# A nanobody on the Asp50–Pro100 face of a bacterial pterin synthase

The target, 6-carboxy-5,6,7,8-tetrahydropterin synthase from bacteria: MYELRVRAWFSAAHNLRQYRGKCEALHGHNYRVEVAVRGKELGAGGMLMDFGDLKAILRDILGNFDHRYLNEVPPFDVQEPSCENIARWISEEVQKRLPPGLKVFEVTVWESEDTASSFLAEP

The binder, a nanobody, as it stands at the start: QVQLVESGGGSVQAGGSLRLSCAASGSSISDYFNGWYRQAPGKQRELVAAIFRSGYTIYADFVKGRFTISRDNAKNTVYLQMNSLKPEDTAVYYCKAIDMEEEDYDDRYAYWGQGTQVTVSS

The two are predicted to dock like this:
């Protein structure tokens, strides 16, 4: 079993609609995102897939949120834009764009240097 | 920096075909992840098809085998062949290039064309 990891980031604002606390008001973050992809078989060049291609997939997805107010961007116009929900959504969107035999294992979303949420795919 | 110009849009009856072209200049498209996206009025822009630097292709579920993305590096052009067109395919179609080698977050890494209209009448 092999694993690739790539990182990208985006900047966005949000607020949680049904939560009381610091996140209830409008907040801006520089989000860092890491995606882990797993597969059993290597292809051309001894790679699961090109790192550049995986990074481009992630950048394409994150570009929809960059410099935006997340609460206005589907699916977060109806779903809470928590780090947990963001991580899960990114995992689902990356999976749709992967070659056969590759699976998203983990997406980690850092909302600060000290805090992150991860979505972990089931084995 | 790459510039992208779409062409080949137009009006067609349901069941018809169109071939979209995305001509690139300023850089080689072989250095980029290339994709076609569409936006219908009042809707979000959505991925239609993409071709990886590696040559692997992906398609949105709604394509259902009707469209084919391809790349001609010698002509520096990305194509979208659209067959069996439906009224639901009516949208402005955009091509996009994503720079995979940009490591500075302050630099632009994504480039869009201006779009080409596709209209499919019943």
């Amino acid at each position: 079993m092999y694993e690739l990891r790539v990182r990208a980031w985006f900047s966005a604002a949000h607020n949680l609609r049904q939560y009381r606390g610091k996140c209830e008001a409008l907040h801006g973050h520089n989000y860092r995102v890491e995606v882990a992809v797993r597969g059993k078989e290597l292809g051309a060049g001894g790679m699961l897939m090109d790192f550049g291609d995986l990074k481009a997939i992630l950048r394409d997805i994150l570009g929809n949120f960059d410099h935006r107010y997340l609460n206005e961007v589907p699916p977060f116009d109806v779903q809470e834009p928590s780090c947990e929900n963001i991580a899960r959504w990114i995992s689902e969107e990356v999976q749709k764009r992967l070659p056969p035999g590759l699976k998203v294992f983990e997406v980690t979303v850092w909302e600060s240097e000290d805090t992150a949420s991860s979505f972990l795919a089931e084995p | 920096q790459v510039q992208l110009v779409e062409s080949g849009g137009g009006s067609v009856q349901a069941g018809g075909s169109l071939r979209l072209s995305c001509a690139a200049s300023g850089s080689s498209i072989s250095d980029y992840f290339n994709g076609w996206y569409r936006q219908a009025p009042g809707k979000q822009r959505e991925l239609v098809a993409a071709i990886f630097r590696s040559g692997y292709t992906i398609y949105a579920d709604f394509v259902k085998g009707r469209f084919t993305i391809s790349r001609d590096n010698a002509k520096n052009t990305v194509y979208l062949q659209m067959n069996s067109l439906k009224p639901e395919d009516t949208a402005v179609y955009y091509c996009k290039a994503i720079d995979m080698e940009e490591e500075d977050y302050d630099d632009r890494y994504a480039y869009w064309g201006q779009g080409t209209q596709v209209t499919v009448s019943s």

Numbering runs sequentially along each chain as shown. Structures and rankings here all come from computation, not from the bench, so whether any of these designs really binds is unknown.

What does the site offer? The target presents helical residues from Gly52 to Gly63, with Ala56 and Ile57 as a greasy patch among the charged Asp53, Arg59 and Asp60. Beside them lie the target's Asp50, the basic pair Lys96 and Arg97, and a loop holding Leu98, Pro99 and Pro100.

The starting nanobody meets this with all three CDRs. In its model, binder Arg53 forms a salt bridge with target Asp50, binder Lys96 forms one with target Asp60, and binder Phe52 and Tyr56 lie against target Pro99. In each round, one or two replacements are made in the best design so far, the incumbent.

## The CDR3 loop over Gly52

Met100 sits in the binder's CDR3, its side chain against the target's Gly52 and Ala56. What does Met100 to Pro do to a flexible, greasy contact like this?

The new design ranks better and becomes the incumbent, so Pro100 is carried forward. Pro100 gives up Ala56 but stays against Gly52, and its backbone now hydrogen-bonds to the target's Arg59. Proline is much stiffer than methionine, which may help hold the loop in place.

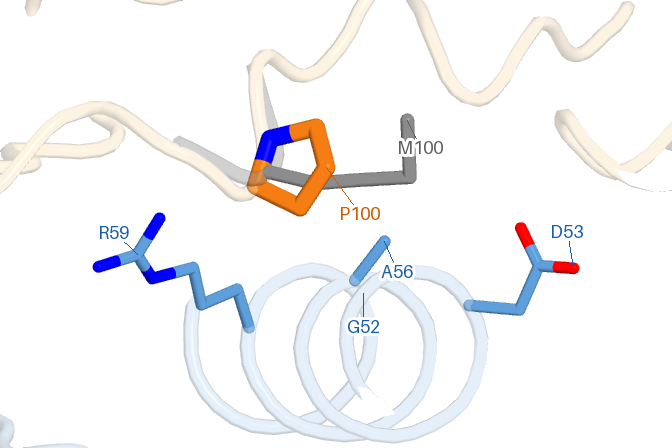
Met100 to Pro in close-up, with the old side chain in gray, the new one in orange and the target's Gly52, Asp53, Ala56 and Arg59 in blue. Only one of the repeated predictions is pictured each time, with dashes for its possible hydrogen bonds; the text counts only contacts that most of the models share.

## The CDR2 edge by Lys96 and Arg97

Ile58, in CDR2, rests on the target's Arg97, while Arg108, in CDR3, has no steady contact. Can the pair Ile58 to Tyr and Arg108 to Glu improve this edge?

The design ranks about level with the incumbent, which stays. Tyr58 covers both Lys96 and Arg97 of the target, and Glu108 still touches nothing steadily. The contacts don't show why the broader coverage earns nothing.

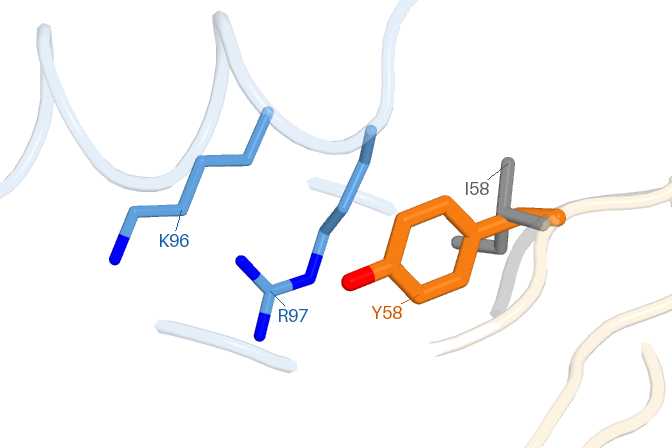
Ile58 to Tyr beside the target's Lys96 and Arg97.

Does it matter what sits at 108? This round repeats Ile58 to Tyr but pairs it with Arg108 to Ile, trading a charged side chain for a greasy one.

Again the modelled interaction is essentially unchanged, and the incumbent stays. Tyr58 makes the same two contacts and Ile108 makes none. A side chain without a steady partner plausibly has little influence, whatever its charge.

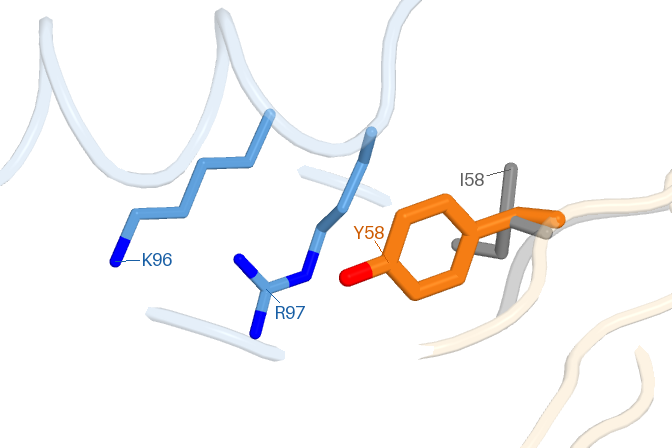
Ile58 to Tyr, from the round that also alters Arg108, with the target's Lys96 and Arg97.

## CDR1 against Ala56 and Ile57

Phe33, in CDR1, packs against the target's Ala56 and Ile57. Asp107, in CDR3, has no steady contact. How does the design take Phe33 to Leu together with Asp107 to Glu?

It ranks far worse, and neither replacement is kept. Leu33 holds on to Ala56 but loses Ile57, while Glu107 is as idle as Asp107 was. The smaller, non-aromatic side chain may fill the patch poorly, though the pairing leaves that unproven.

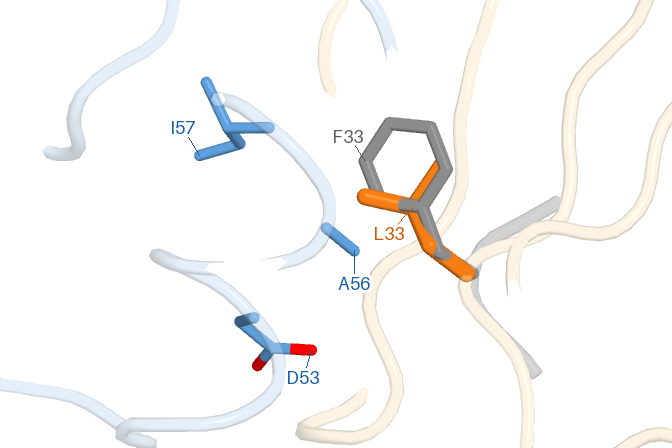
Phe33 to Leu near the target's Asp53, Ala56 and Ile57.

What if position 33 shrinks further, with Phe33 to Val, while Pro100 to Tyr replaces the residue that lies on Gly52 and bonds through its backbone to Arg59?

The result is a much poorer predicted binder, and the incumbent stands. Neither new side chain can be placed with confidence, so there are no new contacts to read. Valine's small size may again be part of the trouble, but the loss can't be divided between the two positions.

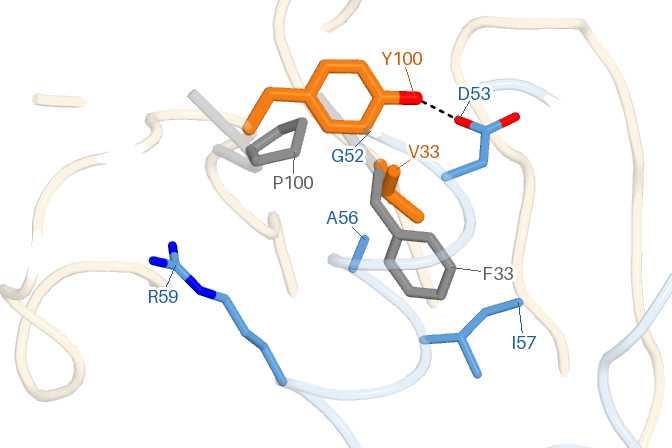
Phe33 to Val and Pro100 to Tyr, with the target's Gly52, Asp53, Ala56, Ile57 and Arg59.

## Arg53 and the acidic pair

Binder Arg53, in CDR2, forms a salt bridge with the target's Asp50, and its backbone hydrogen-bonds to the target's Asp53. Can an aromatic ring do the job instead, through Arg53 to Tyr?

The replacement is predicted to impair binding severely, and it is dropped. Tyr53 has no confident placement in the model. Since this is the only change, the fall belongs to position 53, and the likely reason is that tyrosine brings no positive charge to an acidic spot.

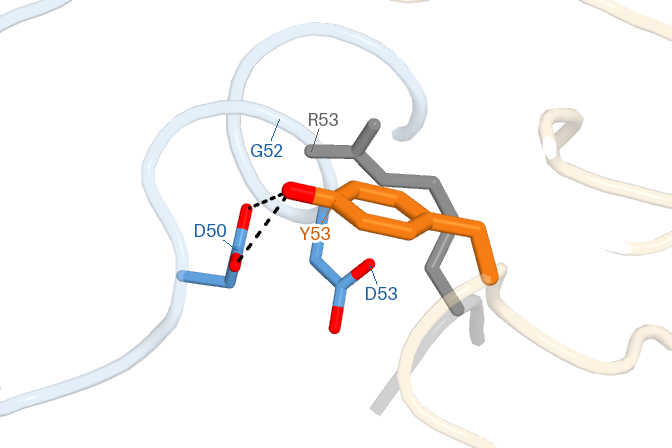
Arg53 to Tyr by the target's Asp50, Gly52 and Asp53.

Then is positive charge all that is needed? Arg53 to Lys keeps the charge on a different side chain, facing the same two aspartates.

The design ranks worse, though the drop is smaller than with tyrosine, and the incumbent stays. Lys53 only grazes Asp50 and Asp53. Elsewhere, binder Phe33 gains contact with target Asp60 and the Tyr109 side chain hydrogen-bonds to the backbone of target Trp9, while Tyr56 loses Pro100. Arginine's broader charged group probably engages the acidic pair better.

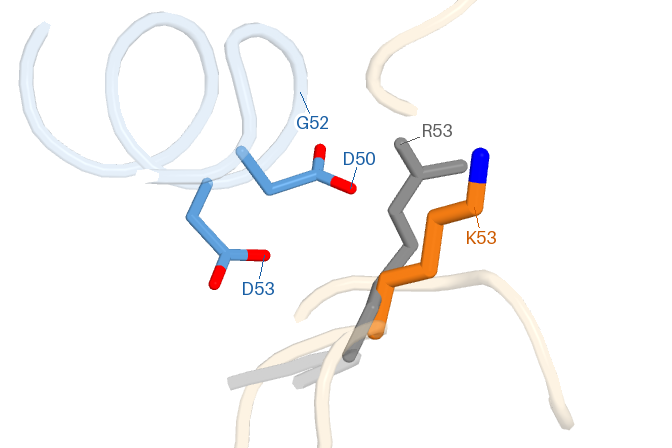
Arg53 to Lys by the target's Asp50, Gly52 and Asp53.

## CDR1 again, with a CDR3 partner

Phe33 still covers the target's Ala56 and Ile57, and Tyr105, in CDR3, packs on the target's Arg59. What follows from Phe33 to Ile combined with Tyr105 to Arg?

The modelled interaction gets far weaker, and both replacements are discarded. The whole pose shifts. Ile33 now touches Asp53 instead of the greasy patch, and Arg105 has no steady contact. Binder Arg53 moves its salt bridge to Asp53, and both hydrogen bonds from Ser54 to that residue vanish. A positive side chain beside the target's own Arg59 may be unwelcome, but the round can't separate that from the change at 33.

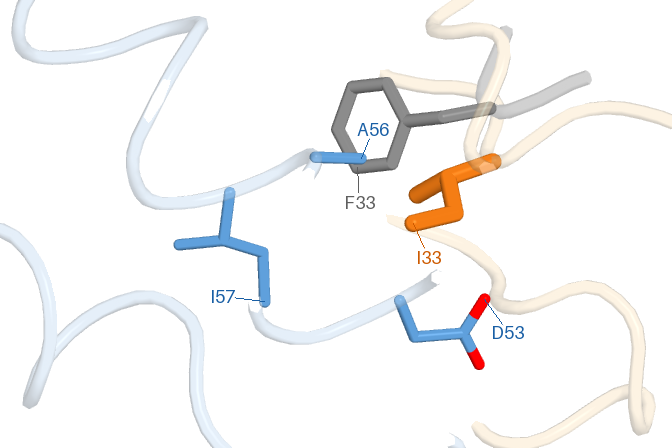
Phe33 to Ile near the target's Asp53, Ala56 and Ile57.

## CDR2 from Arg97 to the prolines

What does Ile58 to Tyr do with no partner, where isoleucine rests on the target's Arg97?

It ranks about the same as the incumbent, which stays. Tyr58 again spans Lys96 and Arg97, and binder Tyr56 picks up contact with target Leu98. Isoleucine's greasy contact with Arg97 may simply be an adequate substitute for the larger ring.

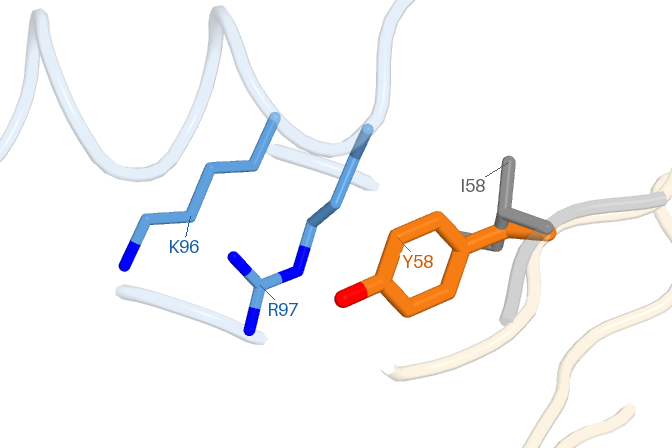
Ile58 to Tyr as a lone replacement, with the target's Lys96 and Arg97.

Tyr56, also in CDR2, lies against the target's Pro99 and Pro100. Does its hydroxyl group matter, or will the bare ring of Tyr56 to Phe serve?

Phenylalanine makes a poorer predicted binder, and tyrosine is retained. Phe56 still covers both prolines, but the backbone hydrogen bond from binder Ser54 to target Asp53 is gone. The polar hydroxyl seems to count for something, yet the model shows no direct bond from it, so the explanation is incomplete.

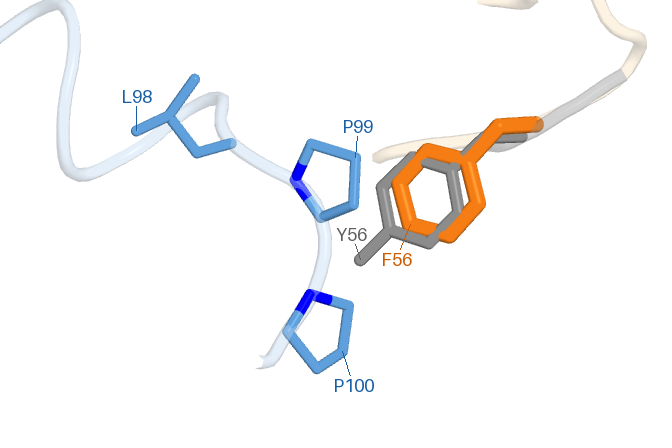
Tyr56 to Phe against the target's Leu98, Pro99 and Pro100.

## Larger and more polar rings in CDR1

Can position 33 take a bigger ring? Phe33 to Trp, over Ala56 and Ile57, comes with Asp99 to Met in CDR3, where Asp99 hydrogen-bonds to the target's Arg59 through its backbone.

The pair is predicted to leave binding about where it was, and the incumbent stays. Trp33 spreads over Asp53, Ala56, Ile57 and Asp60, and Met99 keeps the backbone bond. That bond doesn't rely on the side chain, which may be why losing the aspartate is tolerated.

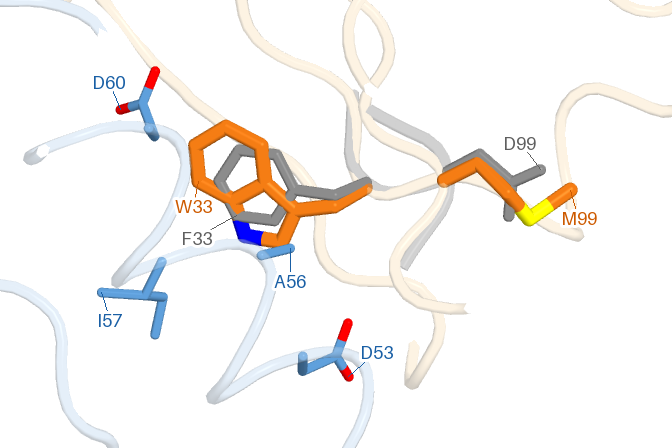
Phe33 to Trp and Asp99 to Met, with the target's Asp53, Ala56, Ile57 and Asp60.

And a ring with a polar group? Phe33 to Tyr is joined by Ile58 to Tyr, so one replacement faces Ala56 and Ile57 and the other faces Arg97.

This design ranks higher and becomes the new incumbent, carrying both tyrosines and Pro100 forward. Tyr33 keeps both greasy contacts and adds a hydrogen bond to target Arg97, while Tyr58 covers Lys96 and Arg97. Because Ile58 to Tyr alone changes little, Tyr33 probably matters here, either by itself or in combination; it isn't tested alone.

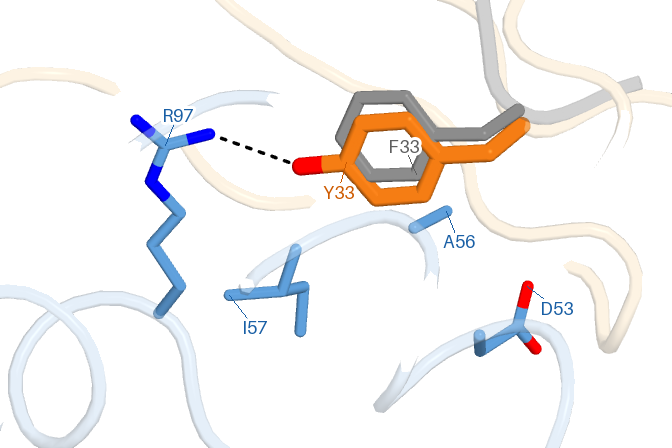
Phe33 to Tyr near the target's Asp53, Ala56, Ile57 and Arg97.

## The acidic stretch of CDR3

Glu103 only skims the target's Arg59. Does shortening it, with Glu103 to Asp, change anything?

The design holds level, and the incumbent is unchanged. Asp103 makes the same faint contact. Around it, Tyr109 gains packing on Arg59 as Tyr105 loses it, and Tyr33 loses its hydrogen bond to Arg97. Keeping the same charge at a marginal contact plausibly costs little.

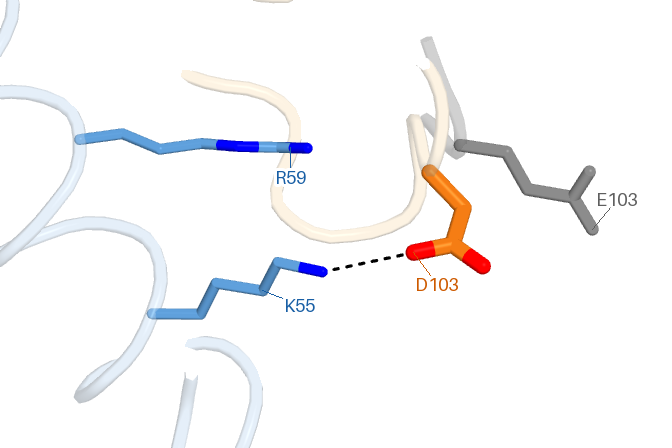
Glu103 to Asp by the target's Lys55 and Arg59.

Binder Asp106 sits near target Asp66, negative facing negative, and Ala110 has no steady contact. Do Asp106 to Val and Ala110 to Thr ease the clash of charges?

The ranking barely moves, and the incumbent stays. Val106 does pack on Asp66, while Thr110 touches nothing steadily. But Tyr33 loses both Ile57 and its bond to Arg97, and Phe52 swaps Pro99 for Ala56. Any relief from repulsion may be offset by such losses.

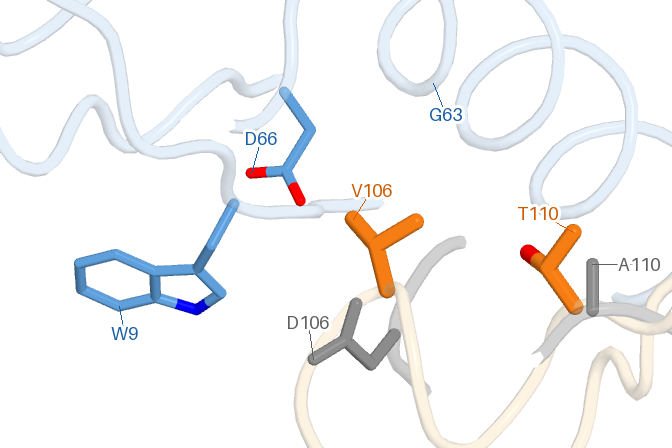
Asp106 to Val and Ala110 to Thr, with the target's Trp9, Gly63 and Asp66.

## Tyr56 and the proline loop

If Tyr56 is there to cover Pro99 and Pro100, can a greasy side chain with no ring replace it? The replacement is Tyr56 to Ile.

It ranks far lower, and the incumbent keeps its tyrosine. Ile56 reaches only Pro99. Tyr33 swings its hydrogen bond from Arg97 to Asp60, and binder Leu47 loses its contact with Arg97. The missing aromatic ring is the likeliest cause, since a flat ring suits proline well.

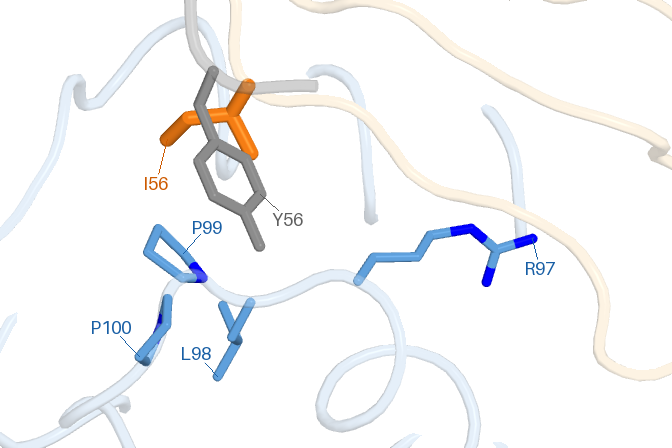
Tyr56 to Ile by the target's Arg97, Leu98, Pro99 and Pro100.

## The finished interface

The last incumbent is the overall best. It carries Phe33 to Tyr, Ile58 to Tyr and Met100 to Pro, and it ranks far better than the start: QVQLVESGGGSVQAGGSLRLSCAASGSSISDYYNGWYRQAPGKQRELVAAIFRSGYTYYADFVKGRFTISRDNAKNTVYLQMNSLKPEDTAVYYCKAIDPEEEDYDDRYAYWGQGTQVTVSS

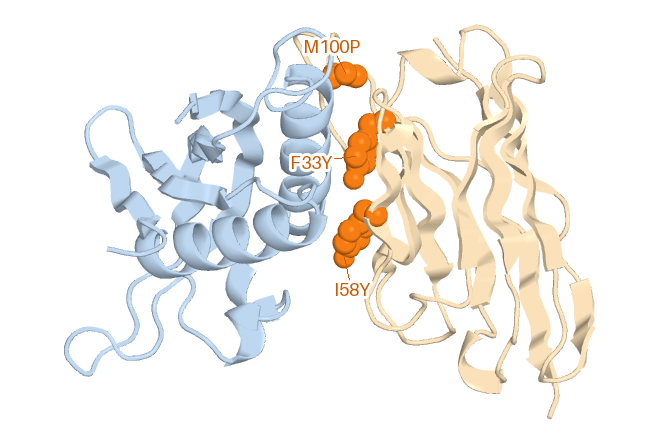
The whole final complex, target in pale blue and binder in pale orange, with the side chains that differ from the start as orange spheres.

## What this target wants from a binder

What do the predictions favor? First, arginine at 53, facing the target's Asp50 and Asp53: lysine ranks worse and tyrosine far worse, each as a lone change. Second, tyrosine at 56 against Pro99 and Pro100, where phenylalanine loses ground and isoleucine loses much more.

Third, an aromatic residue at 33 over Ala56 and Ile57. Leucine, valine and isoleucine all appear in designs that rank far worse, though always with a second replacement. Tyrosine appears in the best design, but its hydrogen bond to Arg97 can disappear without a change in rank, so that bond may not be the whole story.

At 100, proline is favored over methionine; tyrosine there is tried only in a failing pair. Position 58 accepts isoleucine or tyrosine, and the changes tried at 103, 106 and 108 matter little. The salt bridge between binder Lys96 and target Asp60 persists in the final model but is never tested.

What should be avoided? Giving up arginine's charged group by the acidic pair, or the ring over the prolines, and, more tentatively, putting small aliphatic side chains at 33 or a positive charge at 105 beside the target's Arg59.